Client: The target is a bacterial iron-only hydrogenase system regulator: MDSRVSVISIIIKDEEAAGTVNELLHEFRQYIVGRMGIPYRERKVSIISVVLDAPGDVTSSLSGKLGMIDGVSAKTLTAKM
The starting binder is: GEEEEEEEILDALIPAAVKEMKKIQREYAKVKGDDDWYISDEVGDEDDPEVRKLAKQYKELMKLLIKLLEIKEEINQ

This is the structural model for those sequences.
């Protein structure tokens, strides 16, 4: 299975969505190389960067699910190899 | 061309950065006993100097990788 490297930049504008984001990332944890950010407490906006090593359809699934959460923006950058 | 050479460099650097991040993630999981690794953006909350070093390396690699991916996306527009 050809995996691709992607970074999903997640902006959580509504802190109530942070739990939903974290649960979703946990569901995909087997593909996550790393995550960095402060999803709570500092400001009304949290920024989380997530690096995935996954097939393209898996990355698209996670990105799409993140984009459906009210109060969450996600931008995905994929290394085409 | 110049863009083609940049893409070749990115195609080498991106996998190398990912490999290093996977190594750091495994080391972090061993120290914390947790497979849901989470590295705070804030520096100074970690008591263990080795954990702080891993967190700093991870942050630098994440910033680099994001920048590399942004450049690659611009080339491929």
């Amino acid at each position: 299975m050809d995996s691709r490297v992607s970074v999903i930049s997640i902006i959580i504008k509504d802190e109530e969505a942070a739990g939903t984001v974290n649960e979703l990332l946990h569901e995909f944890r087997q593909y996550i190389v790393g995550r960095m950010g402060i999803p709570y407490r500092e400001r009304k906006v949290s920024i989380i960067s997530v690096v995935l090593d996954a097939p393209g359809d898996v990355t698209s699934s996670l990105s799409g699910k993140l984009g459906m959460i009210d109060g969450v923006s996600a931008k995905t950058l994929t290394a085409k190899m | 061309g110049e863009e083609e050479e940049e893409e070749e460099i990115l195609d080498a650097l991106i996998p190398a950065a990912v490999k290093e991040m996977k190594k750091i993630q495994r080391e972090y999981a061993k120290v914390k006993g947790d497979d849901d690794w989470y590295i705070s953006d804030e520096v100074g909350d970690e008591d263990d100097p080795e954990v702080r070093k891993l967190a700093k390396q991870y942050k630098e690699l994440m910033k680099l990788l994001i920048k590399l991916l942004e450049i690659k996306e611009e080339i491929n527009q």

Consultant: Every structure and binding effect here comes from computation rather than experiment.

Client: What does K22E/D36R/I39T do?

Consultant: Predicted affinity is lower, so the starting design remains the current lead. Binder Lys22 originally pairs with target Asp53, and binder Ile39 bonds backbone to backbone with target Gly37. Glutamate may repel that aspartate, but the variant cannot be placed reliably.

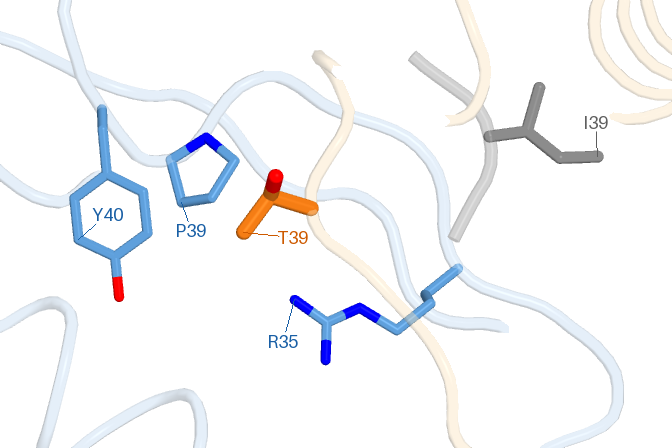
I39T overlaid on the earlier pose, with the old side chain gray, the new one orange, and target Arg35, Pro39 and Tyr40 blue. Each close-up shows one of several predicted models, with close polar atoms joined by dashes; the text goes by what most predictions agree on, which may be fewer bonds.

Client: And I14Q/K22G/K72M?

Consultant: It is predicted to diminish binding. Glycine cannot keep the salt bridge to target Asp53, and polar glutamine may suit target Val5, Ala79 and Met81 less well than isoleucine. The new contacts are again uncertain.

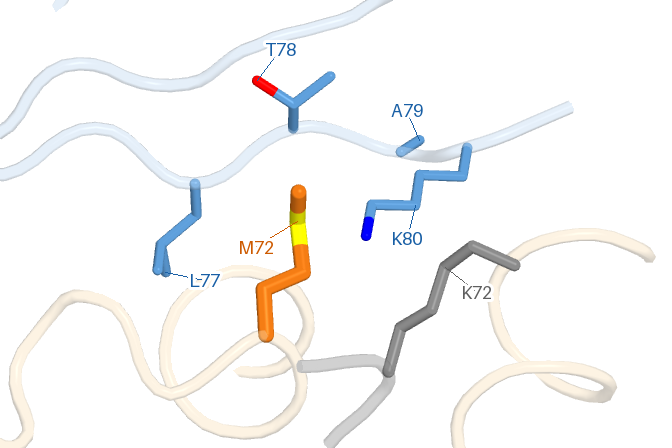
K72M overlaid on the earlier pose, near target Leu77, Ala79 and Lys80.

Client: How about S40V/Y58F/E73Q?

Consultant: Predicted affinity is higher, making this the current lead. In the binder's second helix, Phe58 gives up tyrosine's hydrogen bond to target Arg35 but adds packing against target Met36, while Gln73 gains a bond to target Thr78's backbone. Binder Val40 only grazes the target. No substitution can be credited alone.

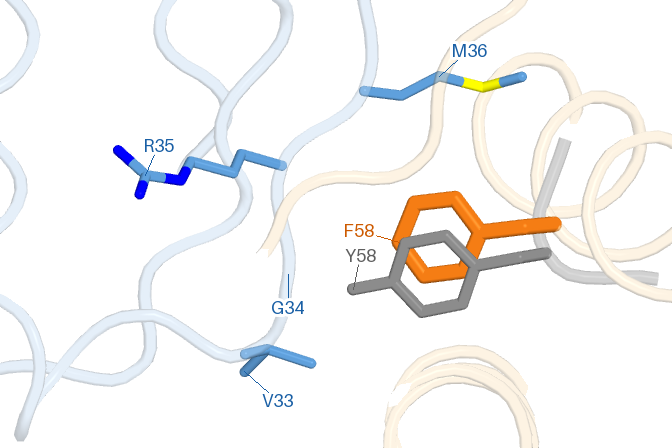
Y58F beside target Gly34, Arg35 and Met36.

Client: What happens with K22R/W37G?

Consultant: The pair is predicted to boost binding greatly and is carried forward. Binder Arg22, in the first helix, retains lysine's contacts with target Val33 and Asp53. Removing a scarcely engaged tryptophan may let the binder's loop settle, and binder Gln25 gains a hydrogen bond to target Arg35's backbone. Either change could be responsible.

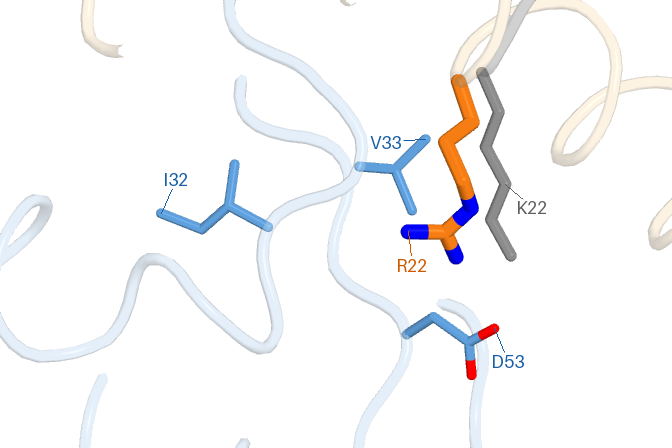
K22R beside target Ile32, Val33 and Asp53.

Client: And Y38M/D41L?

Consultant: Predicted affinity is lower. Methionine in the binder's loop still reaches target Ile48 but lacks tyrosine's hydrogen bond to target Asn22. Binder Leu41 gains a backbone bond to target Gly37, apparently without compensating.

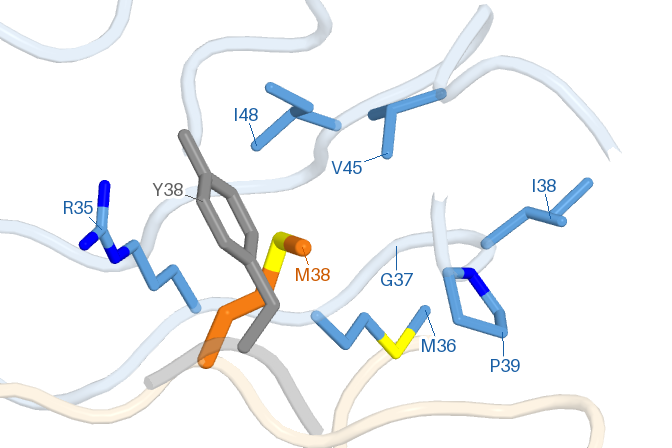
Y38M among target Arg35, Met36, Val45 and Ile48.

Client: How does P15R/M62L/E70K fare?

Consultant: Its predicted affinity is higher, and it becomes the current lead. Binder Arg15 and Lys70 keep their predecessors' contacts with target Met81 and Leu77, respectively. Binder Leu62 retains target Val7 but loses target Met36, Ser49 and Val51. These contacts do not readily explain the gain.

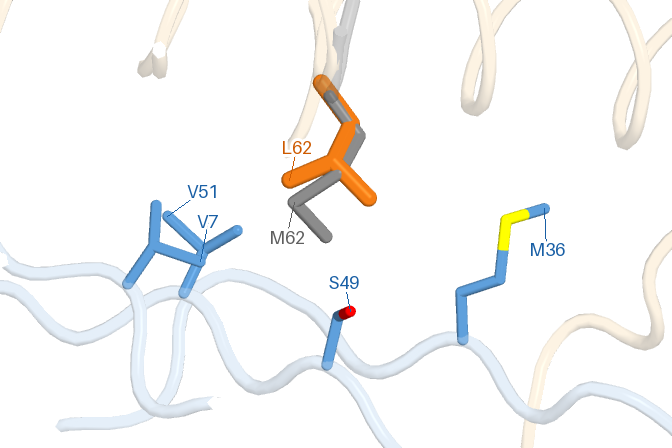
M62L beside target Val7, Met36, Ser49 and Val51.

Client: What about I39E/E42P/E60R?

Consultant: This design is predicted to diminish binding. Binder Ile39 bonds to the backbone of target strand residues Arg35 and Gly37 and rests against target Met36; glutamate loses all of that. Binder Pro42 picks up the methionine contact, while position 60 stays off the interface.

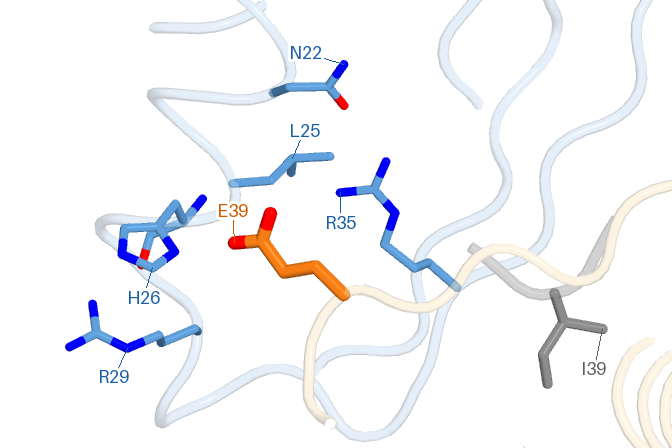
I39E near target His26, Arg29 and Arg35, with the old binder overlaid on the new pose.

Client: And E20R/I39E/V43P?

Consultant: Predicted affinity is lower. Binder Glu39 forms a salt bridge with target Arg35 but loses isoleucine's backbone bonds, suggesting that charge pairing is a poor substitute for strand pairing. Binder Arg20 and Pro43 make little or no contact.

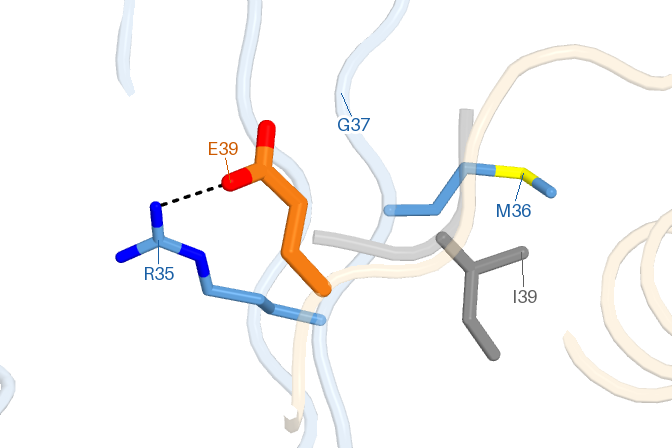
I39E beside target Arg35, Met36 and Gly37.

Client: What does R15Y/R22M/Q25A do?

Consultant: It is predicted to diminish binding. Binder Tyr15 still meets target Met81, but methionine forfeits the salt bridge to target Asp53, and alanine cannot bond to target Arg35. Those polar links probably help anchor the first helix.

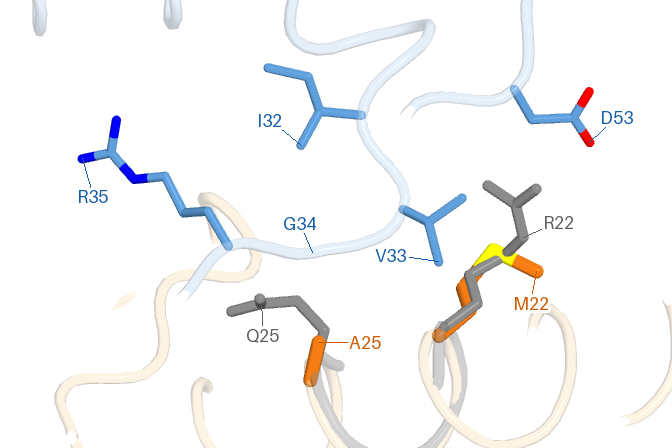
Q25A and R22M near target Val33, Gly34, Arg35 and Asp53.

Client: How about D11E/D41Y/K72E?

Consultant: Predicted affinity is much lower. Binder Glu11 keeps target Met81, Tyr41 trades target Ile38 for Met36, and Glu72 loses target Met81. Backbone bonds at the latter two binder positions survive, so the contacts leave the size of the drop unexplained.

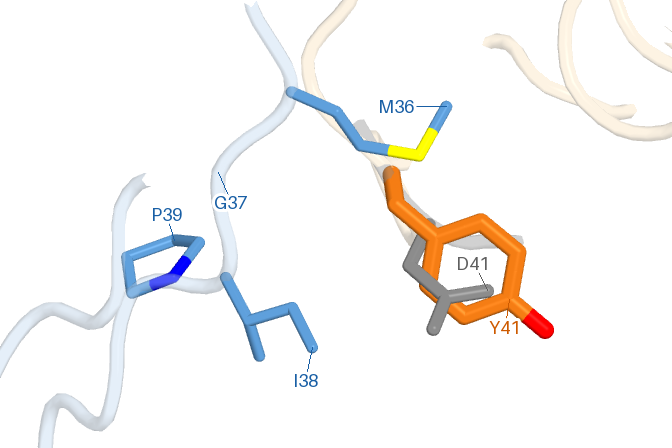
D41Y beside target Met36, Gly37 and Ile38.

Client: And I14L/R22W/K72Y?

Consultant: Together they are predicted to diminish binding sharply. Binder Leu14 loses isoleucine's fit against target Val5 and Met81, and tryptophan keeps target Val33 without the bridge to Asp53. Binder Tyr72 preserves the bond to target Lys80, so the first helix may account for more of the loss.

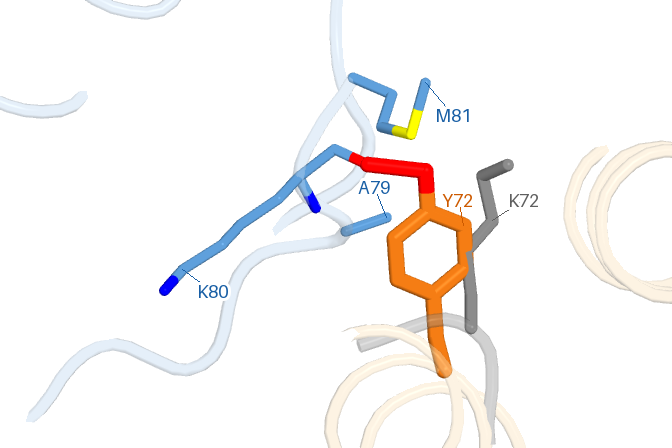
K72Y beside target Ala79, Lys80 and Met81.

Client: What about I39E/E42P by itself?

Consultant: Predicted affinity is far lower. Binder position 39 again loses its strand pairing, while Pro42 meets target Met36. The drop is milder when E60R is included, although no direct contact explains why.

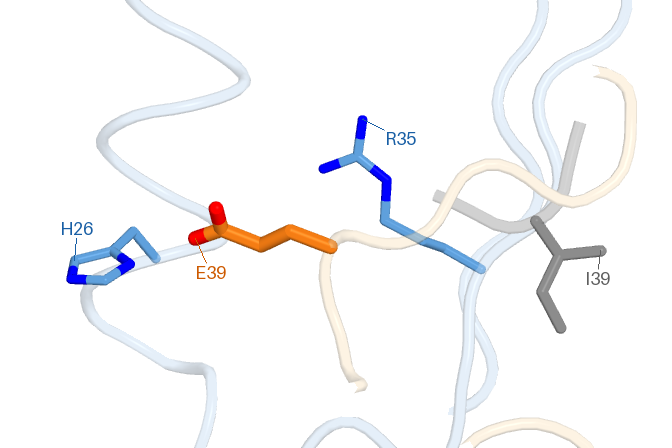
I39E near target His26 and Arg35, with the old binder overlaid.

Client: How does I39R/D41L/K59Q fare?

Consultant: It is predicted to diminish binding. Binder Arg39 loses the backbone bonds, but Leu41 now pairs with both target Arg35 and Gly37, suggesting that the loop slips along the strand. Binder Gln59 keeps lysine's contact with target Met36.

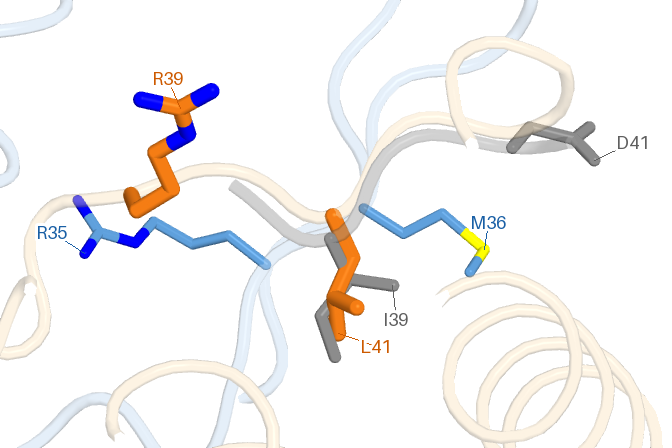
D41L and I39R near target Arg35 and Met36, with the old binder overlaid.

Client: And I39E/D45P?

Consultant: Here predicted affinity is much lower. Binder Glu39 exchanges backbone pairing for a salt bridge to target Arg35, and binder Asp36 lets go of target His26. Binder position 45 makes no lasting contact before or after, though proline could restrict the loop's shape.

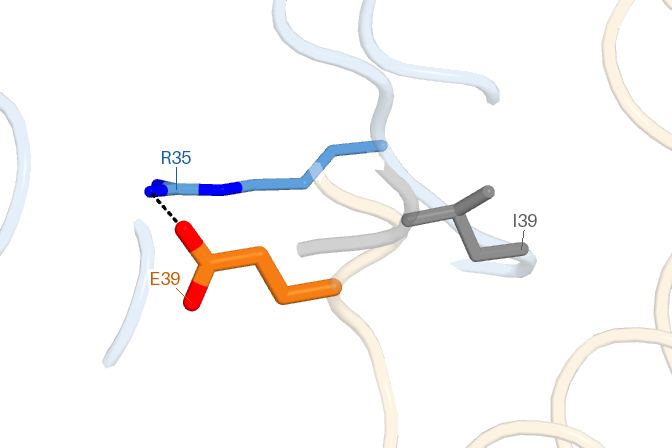
I39E near target Arg35, with the old binder overlaid.

Client: What happens with D11E/F58D?

Consultant: The pair is predicted to diminish binding greatly. Binder Glu11 retains target Met81, but Asp58 hardly reaches the surface that phenylalanine covers at target Gly34 and Met36. A short, charged side chain probably suits that nonpolar patch poorly.

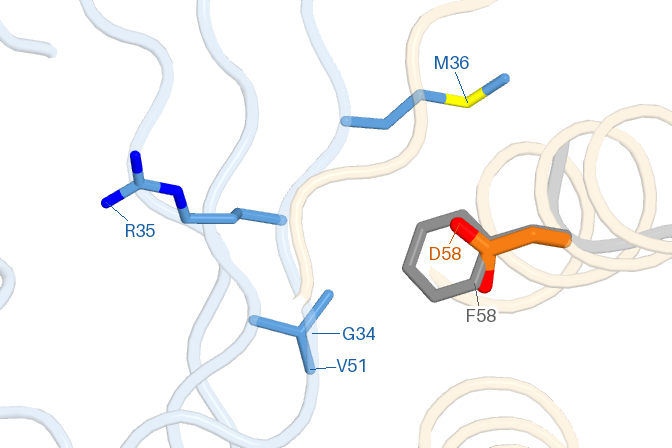
F58D beside target Gly34, Met36 and Val51.

Client: And I14E/I39V/L65Y?

Consultant: Predicted affinity is far lower, and the binder shifts position. Its Glu14 leaves target Val5 and Met81, and its Tyr65 loses target Val51. Binder Val39 pairs with target Val33 and Arg35 instead of Arg35 and Gly37. Added charge and bulk may disturb the hydrophobic fit.

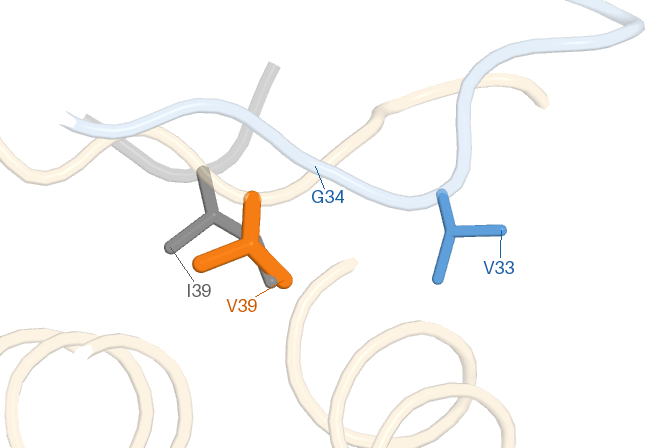
I39V near target Val33 and Gly34, with the old binder overlaid.

Client: What does Y38W/F58L/L62M do?

Consultant: It is predicted to diminish binding substantially. Binder Trp38 stays against target Arg35 but loses tyrosine's contacts with target Asn22, Leu25 and Ile48. Binder Leu58 loses target Gly34, while Met62 swaps target Val7 for Ser49 and Val51. Shape appears to matter even among similar side chains.

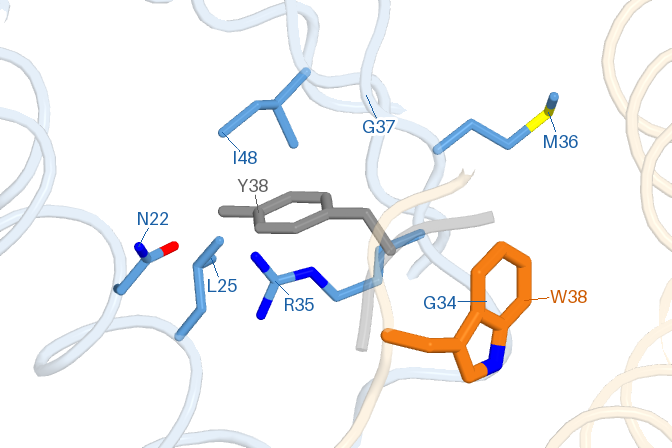
Y38W among target Asn22, Leu25, Arg35 and Ile48.

Client: How about A55G/L65I?

Consultant: Predicted affinity is lower. Binder Leu65 nestles against target Val5, Val7 and Val51, which the differently branched isoleucine only brushes. Binder position 55 has little contact either way, but glycine may destabilize the helix.

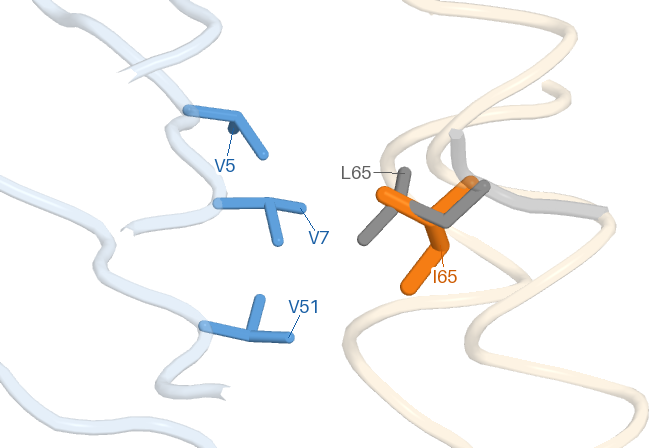
L65I beside target Val5, Val7 and Val51.

Client: And I39E/D47M?

Consultant: This design has much lower predicted affinity. Binder Glu39 keeps none of isoleucine's contacts, and position 47 remains unengaged. Binder Gln25 and Asp36 also lose hydrogen bonds, suggesting that the disruption spreads.

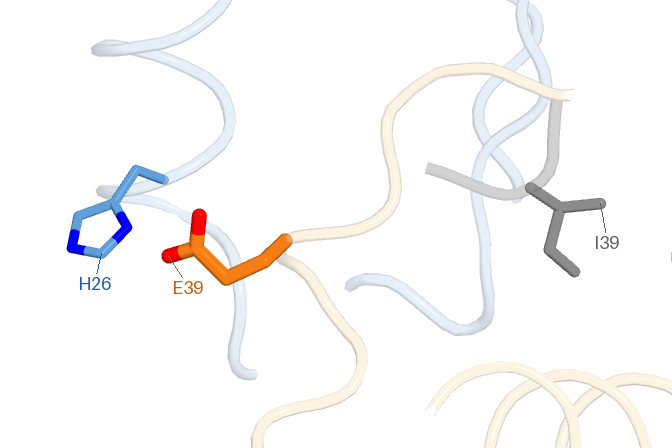
I39E near target His26, with the old binder overlaid.

Client: Which design is best overall?

Consultant: The one combining S40V/Y58F/E73Q, K22R/W37G and P15R/M62L/E70K, with predicted affinity far higher than the start and a confidently modelled interface: GEEEEEEEILDALIRAAVKEMRKIQREYAKVKGDDDGYIVDEVGDEDDPEVRKLAKQFKELLKLLIKLLKIKQEINQ

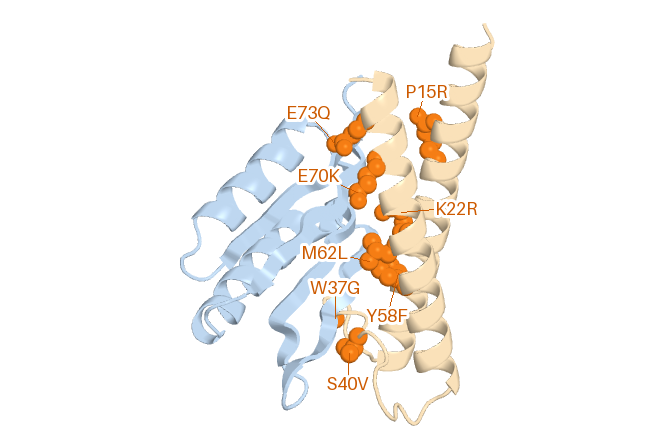
The final complex, with the target pale blue, the binder pale orange and side chains that differ from the start as orange spheres.

Client: What does this target want from a binder?

Consultant: The predictions favor closely fitted hydrophobic side chains over the target's strands. Binder Ile14, Val18, Leu62, Leu65, Ile66 and Leu69 cover the patch around target Val5, Val7, Val51 and Leu77, while binder Phe58 covers target Gly34 and Met36.

Around that core, they favor a positive charge at binder position 22 for target Asp53, and hydrogen bonds from binder Gln25, Lys72 and Gln73 to the target's backbone. In the binder's loop, they favor Tyr38 reaching target Asn22, Asp36 engaging target His26 and Arg35, and Ile39 pairing with the target's strand.

They argue against charge at binder positions 39 and 58, polar residues at 14, removing the positive charge at 22, and reshaping Tyr38 or Leu65. Because the substitutions come in groups, these preferences for individual positions remain inferences.